# Reading a nanobody interface on a bacterial nucleotidyltransferase

The nanobody covers a patch made of an N-terminal helix, a nearby loop and a C-terminal strand. Its target is a bacterial nucleotidyltransferase domain-containing protein. All structures and effects here come from computer prediction, and binding has not been measured.

Target sequence: MIKQKYQKELNKLSKQIIENYKPEKIILFGSLANGKIGEDSDIDLLVVKNTKKDYWQRVKDISKAIGNISIDVPKDIINITPKELKHRLSIGDYFVKDIINHGKVIYEKH

Starting nanobody: EVQLVESGGGLVQAGGSLRLSCVASGIIDEDSIQAWYRQPPGNERDWVATIMGDSPYYADSVKGRFTVSRDNAKNTLYLQMNSLEPEDTATYYCWDFENNIWGQGTLVTVSS

In silico complex, binder last:
Amino acid sequence: MIKQKYQKELNKLSKQIIENYKPEKIILFGSLANGKIGEDSDIDLLVVKNTKKDYWQRVKDISKAIGNISIDVPKDIINITPKELKHRLSIGDYFVKDIINHGKVIYEKH
Amino acid sequence: EVQLVESGGGLVQAGGSLRLSCVASGIIDEDSIQAWYRQPPGNERDWVATIMGDSPYYADSVKGRFTVSRDNAKNTLYLQMNSLEPEDTATYYCWDFENNIWGQGTLVTVSS
Repeated sequence: MIKQKYQKELNKLSKQIIENYKPEKIILFGSLANGKIGEDSDIDLLVVKNTKKDYWQRVKDISKAIGNISIDVPKDIINITPKELKHRLSIGDYFVKDIINHGKVIYEKH
Repeated sequence: EVQLVESGGGLVQAGGSLRLSCVASGIIDEDSIQAWYRQPPGNERDWVATIMGDSPYYADSVKGRFTVSRDNAKNTLYLQMNSLEPEDTATYYCWDFENNIWGQGTLVTVSS
């Protein structure tokens, strides 16, 4: 079933990120967070980690954290630091604000 | 249509315990993603815990005091709440990825 397929892939992807990248927060957003899951849906995650590394190094680190595990659905992983998140919200970034207001936190560590 | 039903809330004195249940009409298995949230009076809904398969994760404010678990045969998610504090007073909601529906919630009131 389509929802169960996306759930399996989200579980697999999230565990890899939690265990190997060790973020402070993961927020599910987009169609999966809204329950409108279709064959063209993406797994949309906002991954928050407190680090001094720049954006592209964080992309590499997340890619390493996922490793060789096969994710059979499209994914869109947006990485951000707490400072960047606070800044984006302070300047009224509607995309980030929408994720915060309508997304589902599935993991948080302080 | 699948629905989530939370229960087990009530009034309890500080230091007490409650066990919340969330019954889903769907199938719960080792791939399931389910979570508990709470909304304190006059405040926003906060994340409490997520269980991904057999792997539980907790907000720092409840770590060591709350335990999330599930019984796949009963399609039921549990939240065992120990050492309750007045700050734990909230309406507790469960969320299940497959269903993506909030129930009506169950009120927990912790008196000092």

Numbering runs sequentially along each chain, without an antibody scheme. All mutations are in the nanobody, and each variant is built on and compared with the best design so far.

## 1. What does G53I do?

Gly53, in CDR2, only grazes the target's Asn11. Isoleucine is expected to hurt badly, and no reliable complex emerges. A branched, greasy side chain may suit this polar spot poorly.

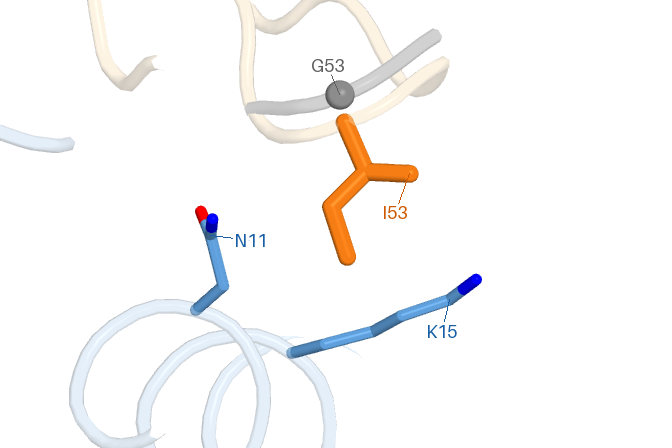
G53I near target Asn11 and Lys15, with the old side chain gray, the new one orange and target residues blue. Each close-up shows one of several predicted models, with close polar atoms joined by dashes; some don't hold up in repeat predictions, and the text doesn't count them.

## 2. How does F97W fare?

Phe97, in CDR3, rests against the target's Gln7, Leu10, Leu28, Leu32 and Ile37. With tryptophan, predicted binding is far weaker and the placement uncertain. The larger ring probably overfills the pocket.

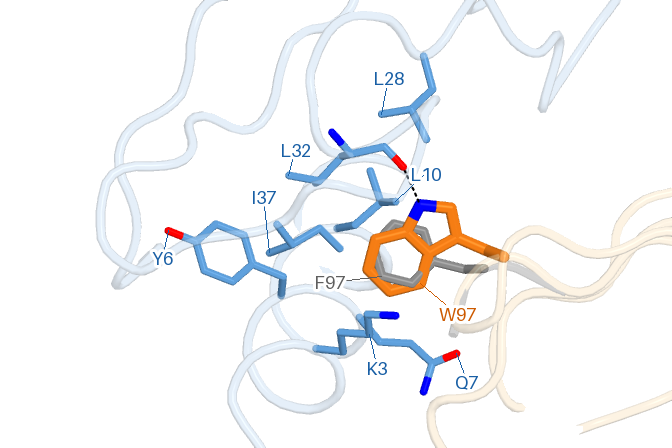
F97W among target Gln7, Leu10, Leu28, Leu32 and Ile37.

## 3. What about M52I, G53D and E98Q?

CDR2's Met52 lies against target Ser14, Lys15, Ile18 and Ile106. Gly53 skims target Asn11, and CDR3's Glu98 hydrogen-bonds to target Gln4. The trio is expected to hurt greatly. It yields no dependable pose, and no single mutation can be blamed.

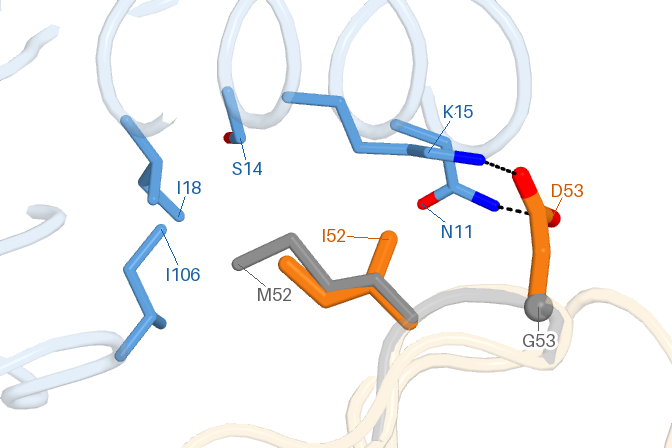
M52I and G53D beside target Asn11, Ser14, Lys15, Ile18 and Ile106.

## 4. And I33L, M52I and G53D?

The same CDR2 pair now accompanies a change at CDR1's Ile33, which touches target Gln7, Leu10 and Asn11. This variant is predicted to bind more tightly, and all three mutations carry forward.

Leu33 meets the target's Leu10 and Ile106, while Ile52 touches only Asn11 and Lys15. Asp53 hydrogen-bonds to target Asn11 and forms a salt bridge with Lys15. That charge pairing plausibly contributes, but the credit cannot be divided.

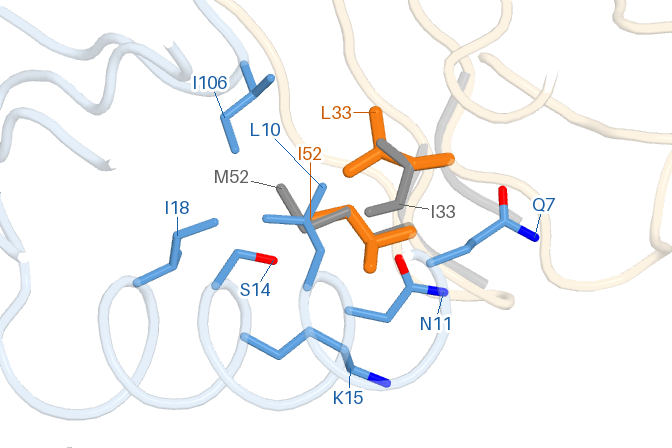
M52I and I33L with target Leu10, Asn11, Lys15 and Ile106.

## 5. What follows from D53W?

Asp53 makes those polar links to target Asn11 and Lys15. Much weaker binding is predicted with tryptophan. The ring leans on the target's Asn11, Lys12 and Lys15, which apparently cannot compensate for the lost hydrogen bond and salt bridge.

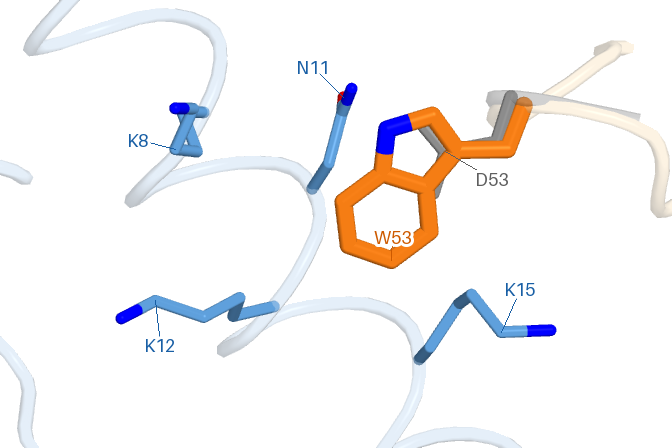
D53W near target Lys8, Asn11, Lys12 and Lys15.

## 6. How do L33F, I52M and F97G combine?

Leu33 touches target Leu10 and Ile106, Ile52 touches Asn11 and Lys15, and Phe97 occupies the pocket by Leu28. Together the mutations are expected to hurt severely, leaving no trustworthy complex. Crowding at 33 or an emptied pocket at 97 could be responsible.

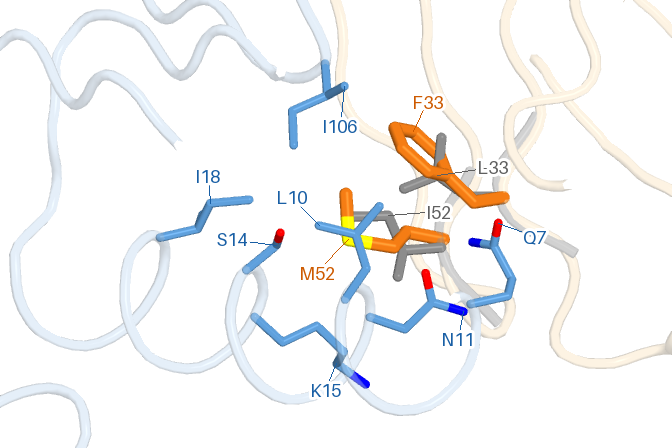
L33F and I52M with target Leu10, Asn11, Lys15 and Ile106.

## 7. What comes of L33W, D54R and Y57M?

Leu33 sits by target Leu10 and Ile106. In CDR2, Asp54 has no lasting contact, while Tyr57 lies on target Ile18 and Tyr107 and hydrogen-bonds to Glu19. The variant is predicted to bind far more weakly, without a settled pose. Added bulk, a reversed charge and a lost ring are all possible causes.

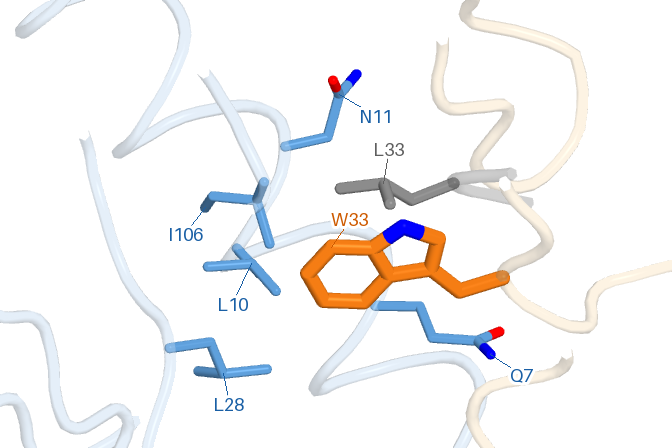
L33W among target Gln7, Leu10, Asn11, Leu28 and Ile106.

## 8. What about D31N, L33W and D54E?

CDR1's Asp31 makes a backbone hydrogen bond with target Asn11, and Leu33 and Asp54 start as before. This set is expected to hurt heavily, and its placement is unresolved. The other two changes are conservative, so suspicion falls on the bulky Trp33, though it is never tested alone.

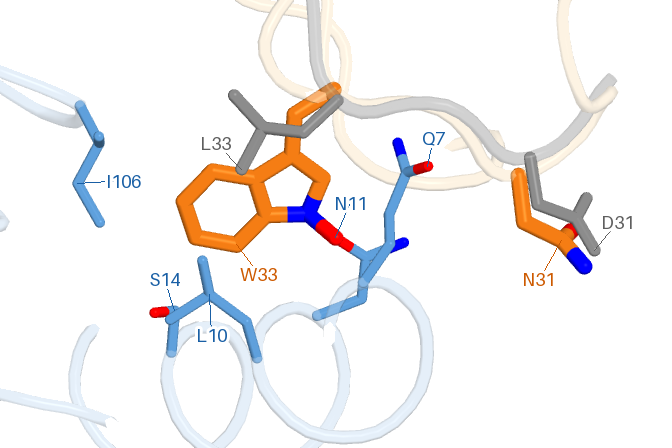
L33W and D31N near target Gln7, Leu10, Asn11 and Ile106.

## 9. What does I52V change?

Ile52 contacts the target's Asn11 and Lys15. Predicted binding weakens sharply with valine, and no convincing complex forms. The shorter side chain may reach too little of the helix.

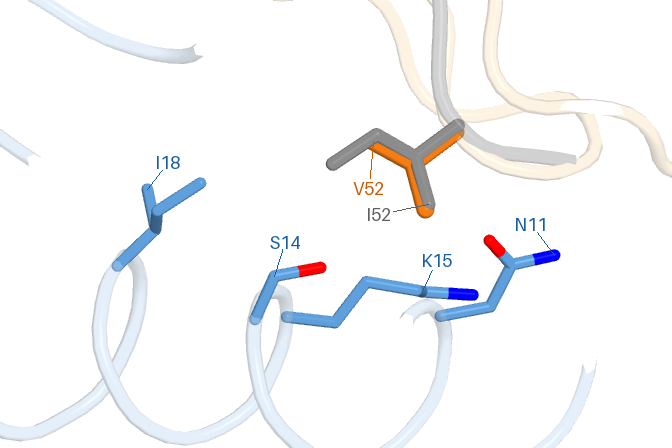
I52V facing target Asn11, Ser14, Lys15 and Ile18.

## 10. What does I52M change?

The same Ile52, against target Asn11 and Lys15, reverts to the starting residue. The variant is predicted to bind far more tightly and becomes the best design so far.

Met52 keeps both contacts, adds target Ser14, Ile18 and Ile106, and regains a backbone hydrogen bond with Lys15. Its long, flexible chain seems to follow the helix well. Variant 4 therefore probably gained despite M52I.

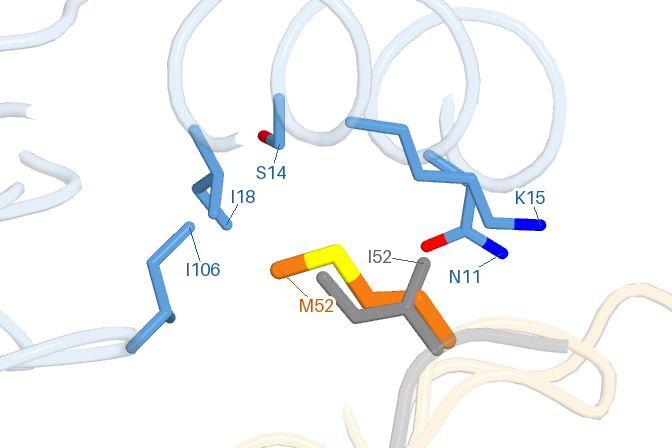
I52M along target Asn11, Ser14, Lys15, Ile18 and Ile106.

## 11. How does Y57K fare?

Tyr57 rests on the target's Ile18 and Tyr107. Lysine is expected to hurt a great deal, and the nanobody finds no clear position. It removes a flat packing surface and may bring positive charge too near target Lys15.

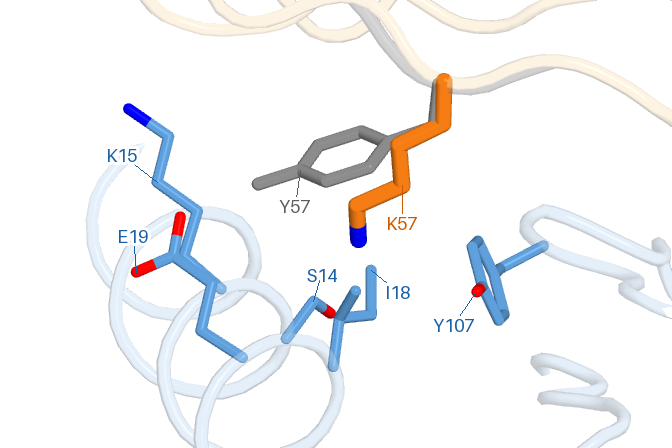
Y57K, laid onto the earlier design's pose, near target Lys15, Ile18, Glu19 and Tyr107.

## 12. What happens with F97Q?

Phe97 touches target Gln7, Leu10, Leu28, Leu32 and Ile37. Glutamine is expected to help, and it joins the best design so far.

Gln97 stays against target Leu10 and hydrogen-bonds to Gln7 and the backbone of Leu32. Satisfying these polar groups seems to outweigh the lost hydrophobic contacts. Elsewhere, the nanobody's Trp47 gains a hydrogen bond to the backbone of target Ile106, while Met52 loses touch with that residue.

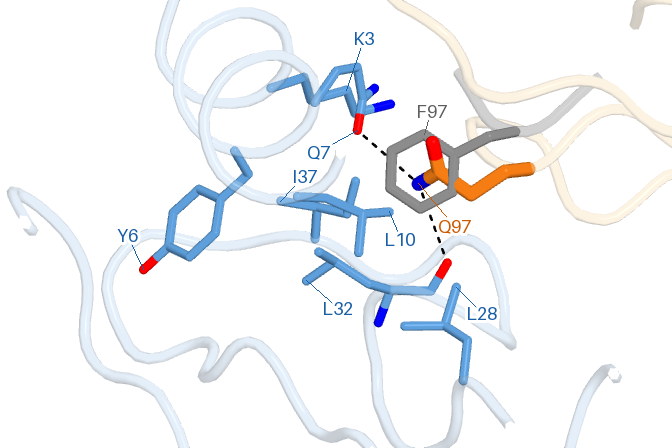
F97Q among target Gln7, Leu10, Leu28, Leu32 and Ile37.

## 13. What is the effect of L33N?

Leu33 nestles against target Leu10 and Ile106. With asparagine, the nanobody is predicted to bind much more weakly. Asn33 hydrogen-bonds to target Asn11 but gives up both hydrophobic contacts, likely a poor trade.

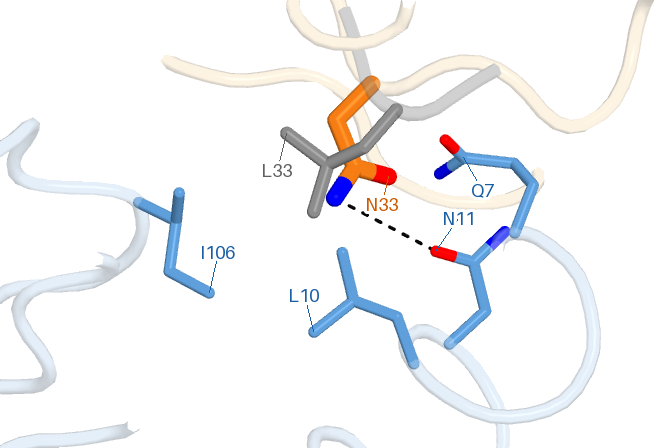
L33N beside target Gln7, Leu10, Asn11 and Ile106.

## 14. What does M52W bring?

Met52 runs along the target's Asn11, Ser14, Lys15 and Ile18. Tryptophan is expected to hurt badly, giving no credible pose. A broad, rigid ring probably cannot lie where methionine does.

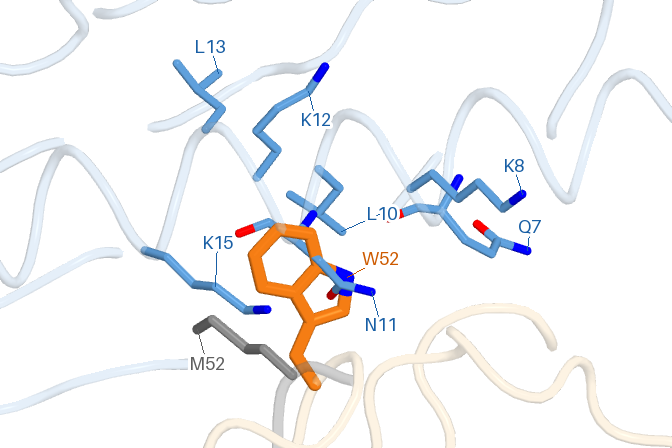
M52W, laid onto the earlier design's pose, near target Leu10, Asn11 and Lys15.

## 15. What about D29L, W95V and Q97V?

CDR1's Asp29 touches target Gln4, CDR3's Trp95 lies against target Lys104, and Gln97 hydrogen-bonds to target Gln7 and Leu32. Far weaker binding is predicted, and the arrangement is uncertain. Valines can supply neither the ring nor those side-chain hydrogen bonds, but the individual costs are unknown.

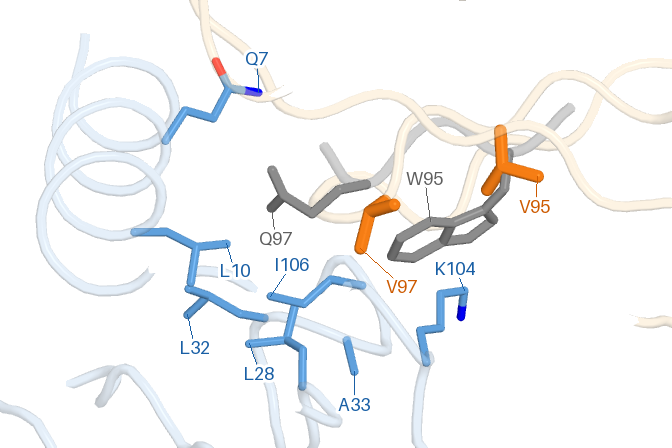
Q97V and W95V near target Gln7, Leu10, Leu32 and Lys104.

## 16. What follows from Y57V?

Tyr57 now contacts target Lys15, Ile18 and Tyr107 and hydrogen-bonds to Glu19. Valine is expected to hurt, though less than lysine. It retains the target's Ile18 and Tyr107 but loses Lys15 and Glu19, suggesting that hydrophobic packing does only part of tyrosine's job.

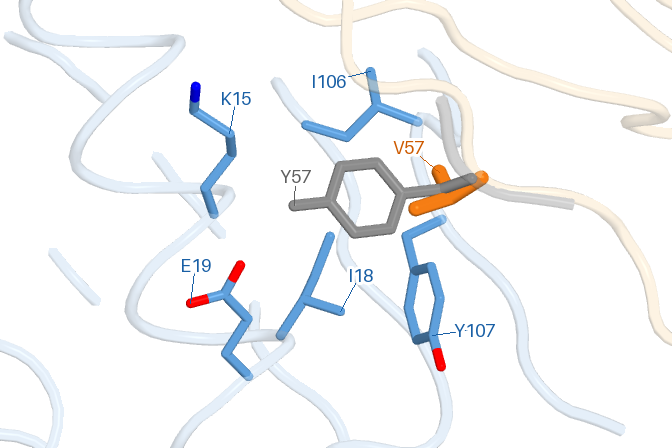
Y57V with target Lys15, Ile18, Glu19 and Tyr107.

## 17. What does A59V do?

Ala59, in CDR2, just brushes target Glu108. Predicted binding is essentially unchanged, and alanine stays. Val59 touches target His110, and the nanobody's Asp60 gains a salt bridge with Lys109. These contacts at the target's tail apparently add little.

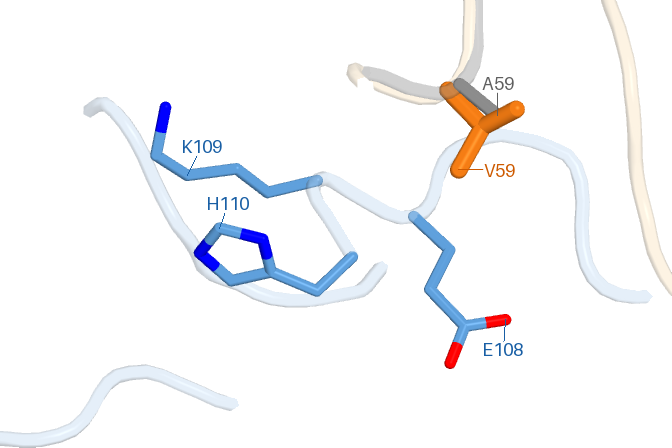
A59V beside target Glu108, Lys109 and His110.

## Which design ranks highest?

Variant 12 does, differing from the start by I33L, G53D and F97Q. It is predicted to bind far more tightly than the starting nanobody, with a confidently modelled interface.

Final nanobody: EVQLVESGGGLVQAGGSLRLSCVASGIIDEDSLQAWYRQPPGNERDWVATIMDDSPYYADSVKGRFTVSRDNAKNTLYLQMNSLEPEDTATYYCWDQENNIWGQGTLVTVSS

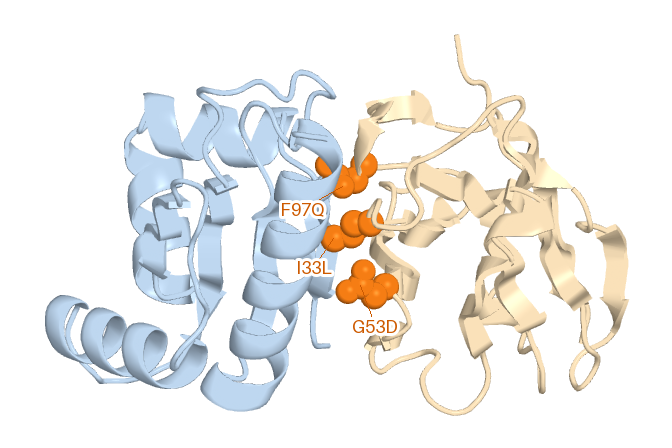
The final complex, with the target pale blue, the nanobody pale orange and side chains that differ from the start as orange spheres.

## What does this target want from a binder?

Along the target's helix, the predictions favor flexible methionine at nanobody position 52, aspartate at 53 facing Asn11 and Lys15, and tyrosine at 57 spanning Ile18, Tyr107 and Glu19. They favor a medium-sized aliphatic residue at 33, against target Leu10 and Ile106, and glutamine at 97 to bond with target Gln7 and the Leu32 backbone.

The nanobody's Tyr37, Trp47 and Thr50 hydrogen-bond to the backbone of the target's strand, and its Trp95 and Trp102 flank target Lys104. None of these is mutated alone, so their importance is inferred from contacts.

The predictions argue against tryptophan at 52, 53 or 97, and probably at 33. They also disfavor isoleucine or valine at 52, isoleucine at 53, asparagine at 33, and lysine or valine at 57.